Designing a minibinder for a HicB-like antitoxin

How can a small protein grip a surface that mixes greasy side chains with charged ones? On this HicB-like antitoxin domain-containing protein from Cytophagales, valines, methionines and phenylalanines lie among glutamates, histidines and other polar residues. Covering hydrocarbon is generally favorable, but taking water away from a polar group is costly unless a new partner replaces it.

The target sequence: MHEMKSRNYKVHITKQEDGGYMANIPSLQHCFSFGETIEEAIEHVKEALEGVLMVMEEKGLPIPDDNDVIEASITISESSSKNRLSNLVSA

The starting binder, 79 residues long: DDEDLKFILADLLKKVGGEDKSAVAKFFEEFAEKLRKKIKKDEKEQIKIFRKLEKEFSKKFPGISFRFFSALFYFIFAV

Folding the sequences together gives this model.
């Protein structure tokens, strides 16, 4: 009998110049996917993540968790710069 | 590492239910050869290659989800 454990990973969404969205997993460099909508991009990166985790398990590689990834935002009130991370914290 | 990529591909193919496994494996082997000659560590170039591969795969195998094979990209570029 094999128990399935839930793992939680943060997802970063980046709007693409061509109108789509990229989703990436910050705790797993190079784990990303794309969608025409934000929901689709999230669904696609979930599938990509499942593939990466499956290979890590099969090869006996350590699977990183997301607990050390901390998200924060900085607001800069001047026209000379914008911090893209400021949009990741929502209420 | 060619041997690591073959094992990764084999593991991913276990999740593909269907009779197209050998054709899918051939597709990625041919693409891996092209990647080896043009590999760049630049994230923007990795994204371009990923999108091109996804489009070509979806045209050739419309009933098979490409996204499980994103693990190949992860292991090619992460290590």
């Amino acid at each position: 009998m094999h128990e399935m454990k839930s793992r939680n990973y943060k997802v970063h969404i980046t709007k693409q110049e061509d109108g789509g969205y990229m989703a990436n997993i910050p705790s797993l460099q190079h784990c990303f996917s794309f969608g025409e909508t934000i929901e689709e991009a999230i669904e696609h990166v979930k599938e990509a993540l499942e593939g990466v985790l499956m290979v890590m398990e099969e090869k006996g590689l350590p699977i990183p968790d997301d607990n050390d990834v901390i998200e924060a935002s900085i607001t800069i009130s001047e026209s000379s710069s914008k911090n893209r991370l400021s949009n990741l914290v929502s209420a | 590492d060619d041997e690591d990529l073959k094992f990764i591909l084999a593991d991913l193919l276990k999740k593909v239910g269907g009779e197209d496994k050998s054709a899918v494996a051939k597709f990625f082997e041919e693409f891996a050869e092209k990647l080896r000659k043009k590999i760049k560590k630049d994230e923007k170039e990795q994204i371009k290659i990923f999108r091109k591969l996804e489009k070509e795969f979806s045209k050739k195998f419309p009933g098979i989800s490409f996204r499980f094979f994103s693990a190949l990209f992860y292991f090619i570029f992460a290590v």

All structures and outcomes here are computed predictions about the interface, and none is measured. Each step edits the working design, the best so far, and is compared with it. We begin with a binder that the model cannot place on the target with any certainty.

What does Gln46→Tyr, in the binder's third helix, do?

Result: Predicted binding is about the same. An aromatic ring replaces an amide, but neither version settles on the target, and the edit is dropped.

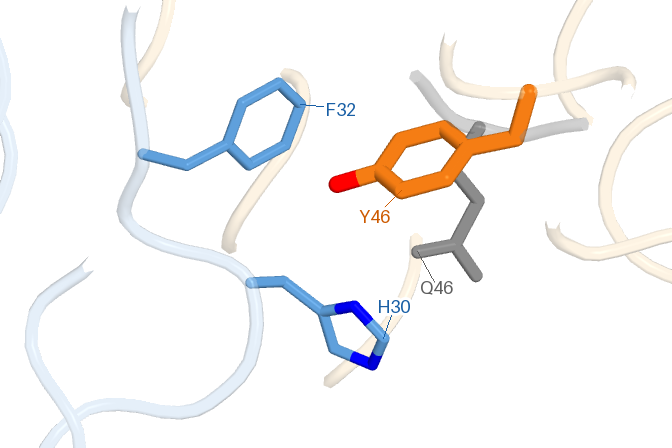
Gln46→Tyr with target His30 and Phe32, the old side chain in gray, the new in orange and target residues in blue. The close-ups each come from a single predicted structure, whose polar contacts are dashed; the description keeps to bonds found in a majority of the models.

What about Glu19→Pro, Phe50→Leu and Arg67→Lys together, in binder helices two, three and four?

Result: The prediction hardly moves. With the binder's position still uncertain, there are no dependable contacts to compare, and all three are set aside.

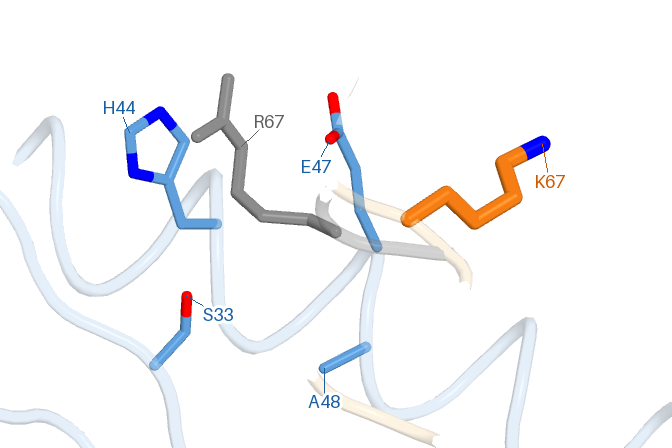
Arg67→Lys with target Ser33, His44, Glu47 and Ala48.

How does Tyr74→Val fare in the binder's fourth helix?

Result: The design is predicted to bind much as before. Exchanging the phenol ring for a short, branched hydrocarbon yields no reliable docking, so Tyr74 stays.

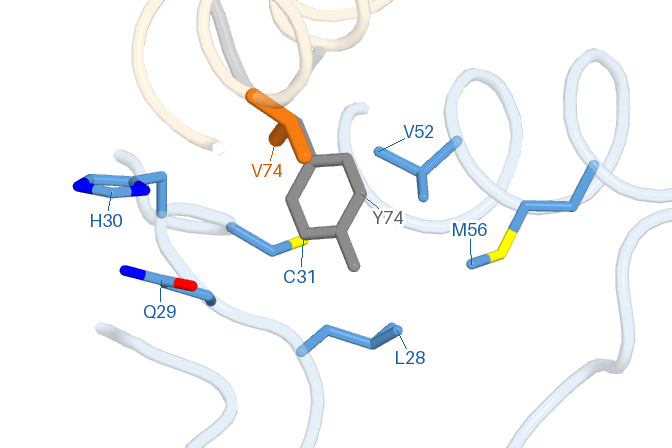
Tyr74→Val with target Leu28, Gln29, His30, Cys31, Val52 and Met56.

What happens when Arg51→Asp reverses a charge on the binder's third helix?

Result: This version is predicted to bind more weakly and is discarded. An added negative charge may suit a site with several acidic residues poorly, but neither complex is defined well enough to show it.

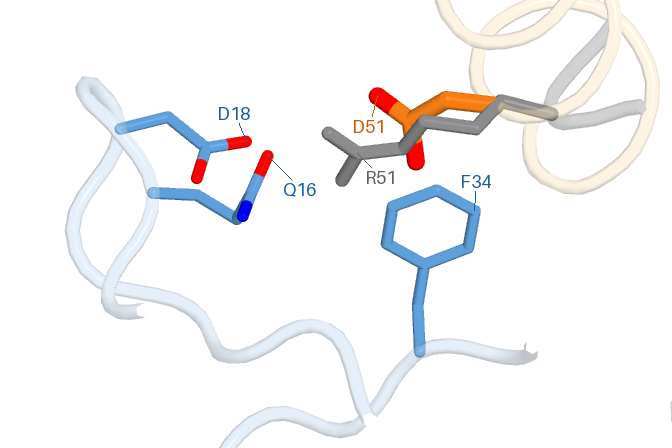
Arg51→Asp with target Gln16, Asp18 and Phe34.

What follows from Ile8→Asn in the binder's first helix, with Arg67→Thr and Phe77→Leu in its fourth?

Result: Predicted binding stays level. The edits remove hydrocarbon, a charge and a ring, yet the binder remains unplaced, and none is kept.

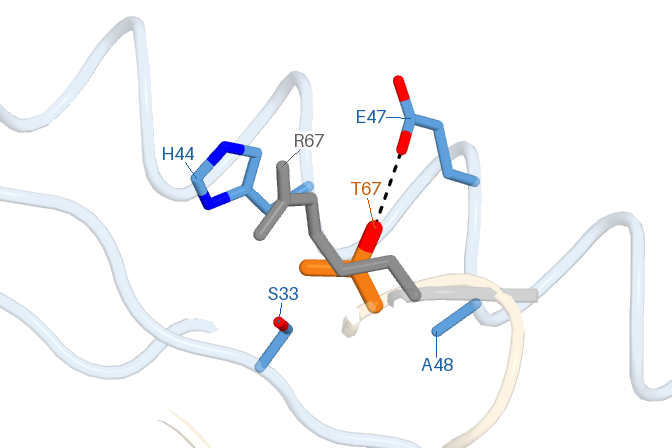
Arg67→Thr with target Ser33, His44, Glu47 and Ala48.

What is the effect of Lys15→Met in the binder's first helix?

Result: No real change is predicted. Methionine offers similar reach without the charge, but no trustworthy interface emerges, and the lysine remains.

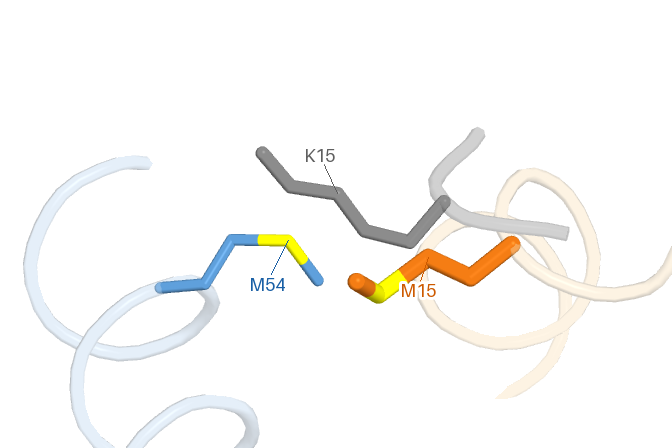
Lys15→Met with target Met54.

What if the binder's fourth helix takes Phe68→Arg, Ala71→Met and Phe77→Thr at once?

Result: The computed outcome is roughly a tie. Two rings go and a small side chain grows, without fixing where the binder sits, so we leave these edits behind.

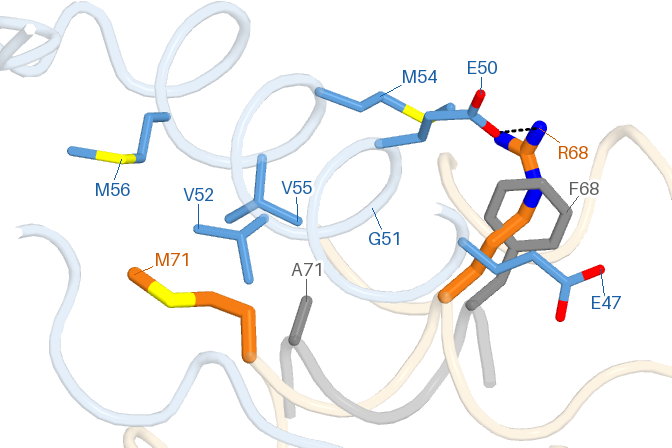
Ala71→Met and Phe68→Arg with target Glu47, Glu50, Gly51, Val52, Met54, Val55 and Met56.

How does the binder respond to Phe50→Tyr, which adds a hydroxyl on its third helix?

Result: It is expected to bind about as before, and Phe50 stays. A tie between two uncertain complexes says little about what a position would tolerate in a formed interface.

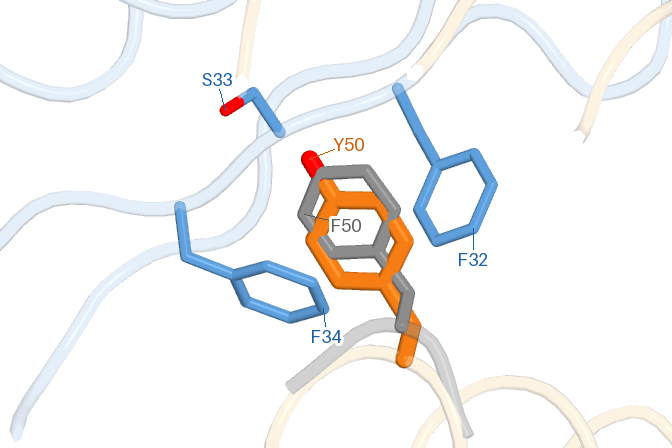
Phe50→Tyr with target Phe32, Ser33 and Phe34.

And Tyr74→Phe, which removes a hydroxyl on the fourth helix?

Result: The binder is predicted to bind more tightly, and this becomes the working design. A well-defined complex appears, with binder Phe74 resting against target Val52, Val55 and Met56. These nonpolar neighbors probably offer tyrosine's hydroxyl little in exchange for its lost water. Valine also lacks that hydroxyl and brought no gain, which suggests that the ring's size or shape matters too.

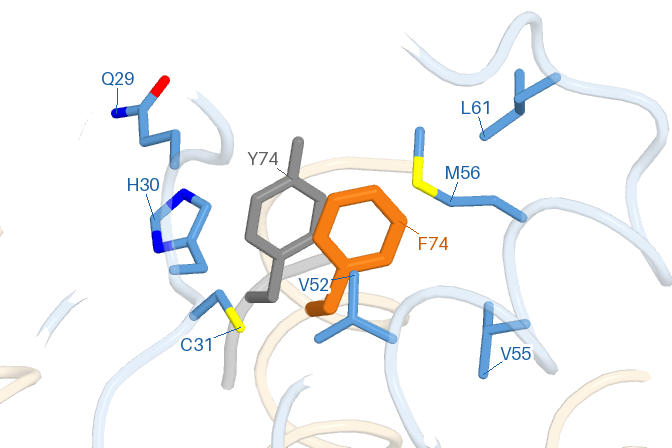
Tyr74→Phe with target Gln29, His30, Cys31, Val52, Val55, Met56 and Leu61.

What does Phe66→Leu do on the same binder helix?

Result: Much tighter binding is predicted, and the edit is carried forward. Like the phenylalanine, binder Leu66 lies against target His44 and hydrogen-bonds through its backbone to target Glu47. Elsewhere, binder Phe74 reaches target Gln29, while binder Ala78 leaves target His30. The smaller side chain may let the helix seat more comfortably, but these contacts do not account for so large a gain.

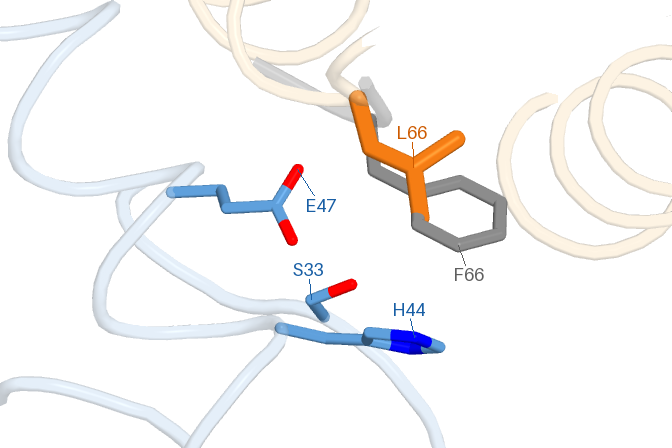
Phe66→Leu with target Ser33, His44 and Glu47.

What comes of Glu54→Val in the binder's third helix, combined with Arg67→Lys and Phe75→Asn in its fourth?

Result: The combination is predicted to bind more tightly, and all three edits join the working design. Binder Val54 has no lasting target contact, whereas the glutamate hydrogen-bonded to target Ser33. Binder Lys67 keeps target Glu47 but gives up Glu50 and Gly51, and binder Asn75 keeps target Val55 but gives up Lys59.

Elsewhere, binder Glu43 now touches and hydrogen-bonds to target His30, which binder Ala78 also regains. Binder Arg51 leaves target Gln16, binder Lys55 loses its salt bridge to target Glu36, and binder Ser65 loses its hydrogen bond to target Glu47. Better seating around His30 may outweigh these losses, though no single edit can be credited.

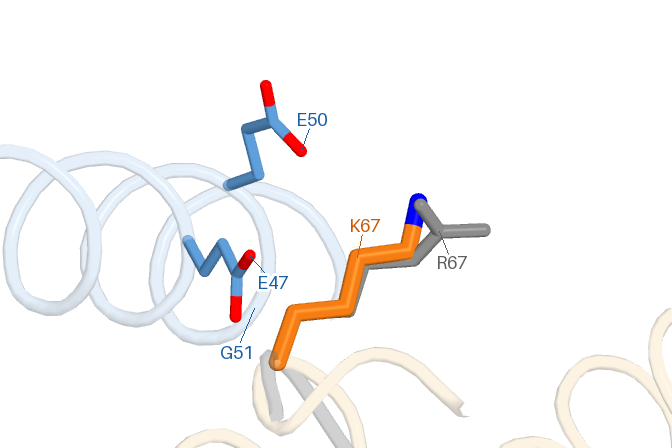
Arg67→Lys with target Glu47, Glu50 and Gly51.

How does Ser70→His play out in the binder's fourth helix?

Result: Weaker binding is predicted, so the serine stays. Binder Ser70 touches target Ala48. Histidine keeps that contact, leans on target Ser33, and hydrogen-bonds to both Ser33 and the backbone of target Phe32. Binder Leu66 and Lys67 also gain contacts, but binder Asp4 comes away from target Lys59, and the hydrogen bond from binder Glu43 to target His30 breaks. The ring plausibly wins local contacts by displacing the rest of the binder.

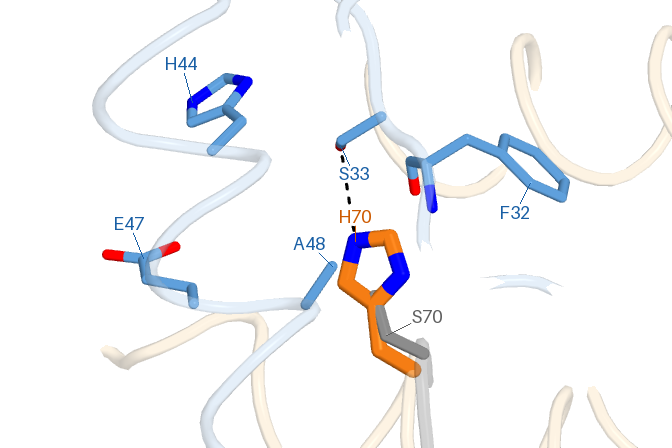
Ser70→His with target Phe32, Ser33, His44, Glu47 and Ala48.

What does Arg51→Lys, an exchange of positive side chains on the binder's third helix, bring?

Result: Predicted binding is essentially unchanged, and Arg51 is retained. Both residues form a salt bridge with target Asp18 and lie against target Phe34. Lysine loses arginine's hydrogen bond to the backbone of target Gly19, while binder Ser65 recovers its bond to target Glu47. A long, positive side chain seems to be the main requirement, consistent with aspartate's earlier setback.

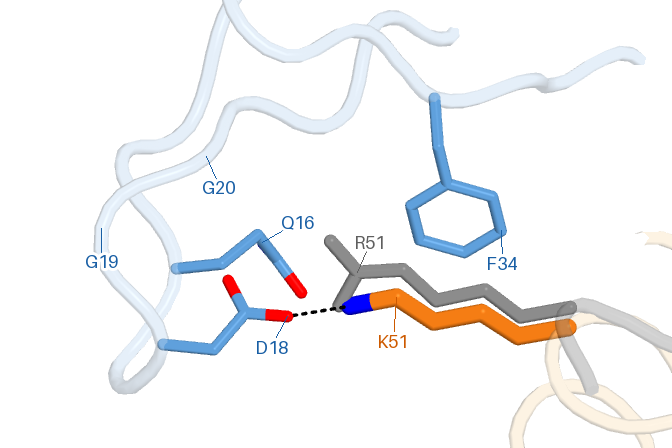
Arg51→Lys with target Gln16, Asp18, Gly19, Gly20 and Phe34.

What about Ile39→Lys, in a loop of the binder?

Result: The two designs are predicted to bind about equally, and the edit is not kept. Neither side chain engages the target consistently, which probably explains the tie. A new contact between binder Phe7 and target Met54 makes no evident difference.

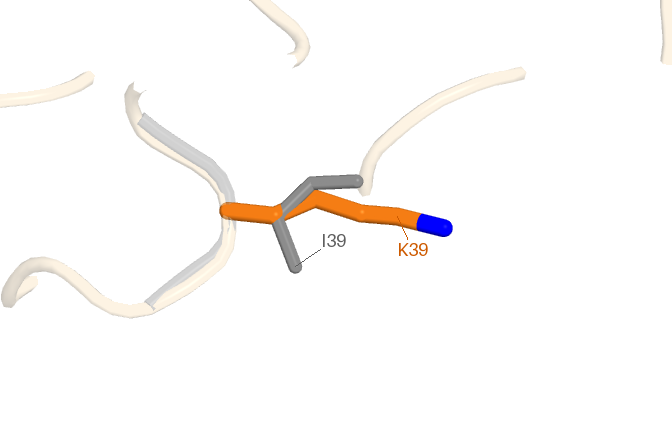
Ile39→Lys, with no target residue near enough to be drawn.

How does Phe50→His, one ring for another on the binder's third helix, turn out?

Result: The design is predicted to bind far more weakly and is rejected. Both rings touch target Phe32, but histidine is smaller and more polar, and likely a poorer partner for it. Binder Phe7 loses target Val55, binder Ile8 loses target Met54, and binder Glu43 loses its hydrogen bond to target His30. New contacts from binder Arg51 to target Gln16 and binder Lys67 to target Glu50 do not compensate. Leucine and tyrosine were tried here only before a defined complex existed, so they offer no fair comparison.

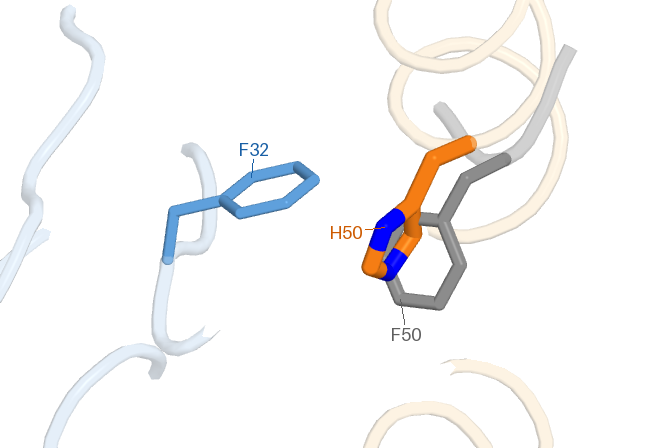
Phe50→His with target Phe32.

What happens when Arg51→Lys, in binder helix three, accompanies Ser70→His and Phe77→Ile in helix four?

Result: Together they are predicted to bind more weakly, and the working design stands. Binder Lys51 still meets target Phe34, but arginine's links to target Asp18 and Gly19 are gone. Binder His70 again touches target Ala48 and hydrogen-bonds to Ser33. Binder Ile77 only grazes target His30, where phenylalanine made firm contact. Binder Glu43 also leaves His30, and binder Asp4 loses contact with target Lys59. His70 was unfavorable alone and may well contribute, while the isoleucine's share cannot be separated.

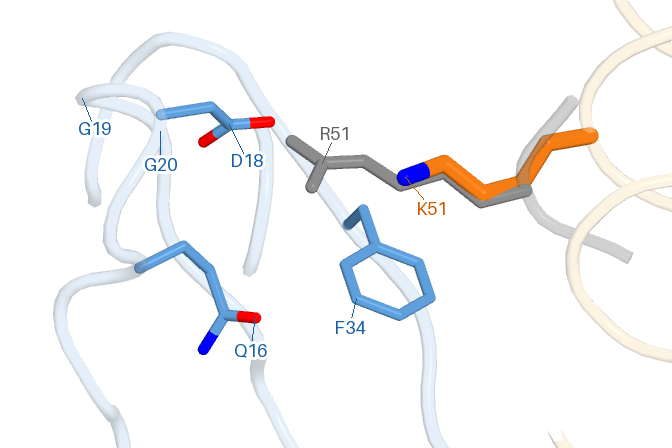
Arg51→Lys with target Gln16, Asp18, Gly19, Gly20 and Phe34.

How does Ser70→Tyr fare in the binder's fourth helix?

Result: Here the prediction is for weaker binding, and Ser70 remains. Tyrosine keeps target Ala48, adds contacts with target Ser33 and Glu47, and hydrogen-bonds to Ser33. Binder Lys67 and Phe68 pick up target Glu50 and Met54, respectively. However, binder Glu43 parts from target His30, and binder Arg51 loses its bond to the target Gly19 backbone. Two different rings now give similar outcomes, suggesting that bulk is the problem at this position.

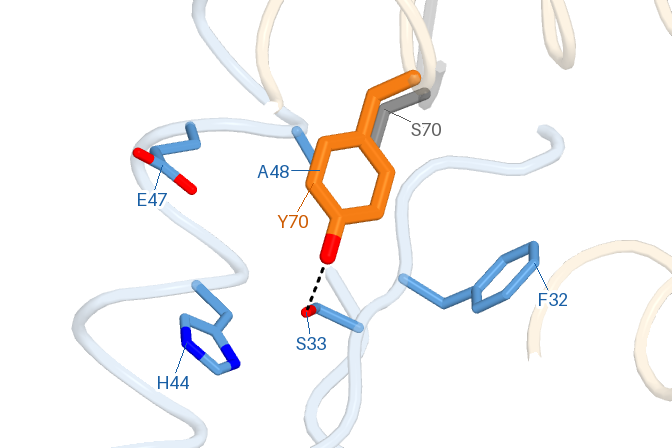
Ser70→Tyr with target Phe32, Ser33, His44, Glu47 and Ala48.

What follows from Phe73→Tyr and Phe74→Glu in the binder's fourth helix, with Val79→Leu at its tail?

Result: Far weaker binding is predicted, and the edits are discarded. Beforehand, binder Phe73 touches target His30 and Phe32, binder Phe74 touches target Gln29, Val52, Val55 and Met56, and binder Val79 touches target Lys59. Afterward, the binder can no longer be placed reliably. A carboxylate facing valines and methionine is the likeliest cause, though the other edits may contribute.

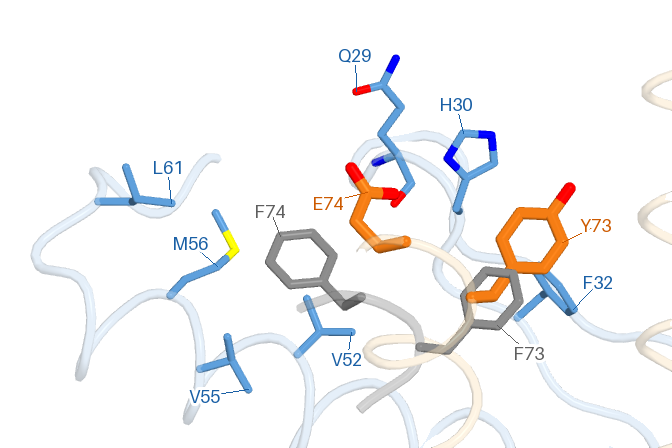
Phe74→Glu and Phe73→Tyr with target Gln29, His30, Phe32, Val52, Val55, Met56 and Leu61.

The best design overall carries Glu54→Val, Phe66→Leu, Arg67→Lys, Tyr74→Phe and Phe75→Asn. It is predicted to bind much more tightly than the start, through a confidently modelled interface.

Its sequence: DDEDLKFILADLLKKVGGEDKSAVAKFFEEFAEKLRKKIKKDEKEQIKIFRKLVKEFSKKFPGISLKFFSALFFNIFAV

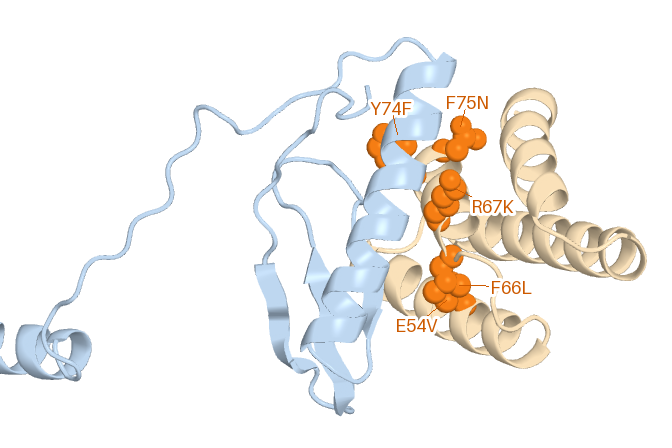
The final complex, with the target pale blue, the binder pale orange and side chains that differ from the start as orange spheres.

So what does this target want? The predictions favor nonpolar rings at the heart of the interface: binder Phe74 against target Val52, Val55 and Met56, and binder Phe50 against target Phe32. Binder Ile47, Phe73 and Phe77 extend this cover over target His30, Phe32 and Phe34, and binder Phe7 and Ile8 meet the target helix at Met54, Val55 and Glu58, though none of these was tested alone.

Along the binder's fourth helix, the predictions favor leucine over phenylalanine at 66 and a small residue at 70, opposite target Ala48. Around the edge, they favor a long positive side chain at binder position 51, near target Asp18. Binder Glu43 pairs with target His30, a bond lost in several designs predicted to be weaker, and binder Asp4 forms a salt bridge with target Lys59.

They argue against histidine at binder position 50, a negative charge at 51, a hydroxyl or probably a charge at 74, and bulky rings at 70, even when those rings bring new hydrogen bonds.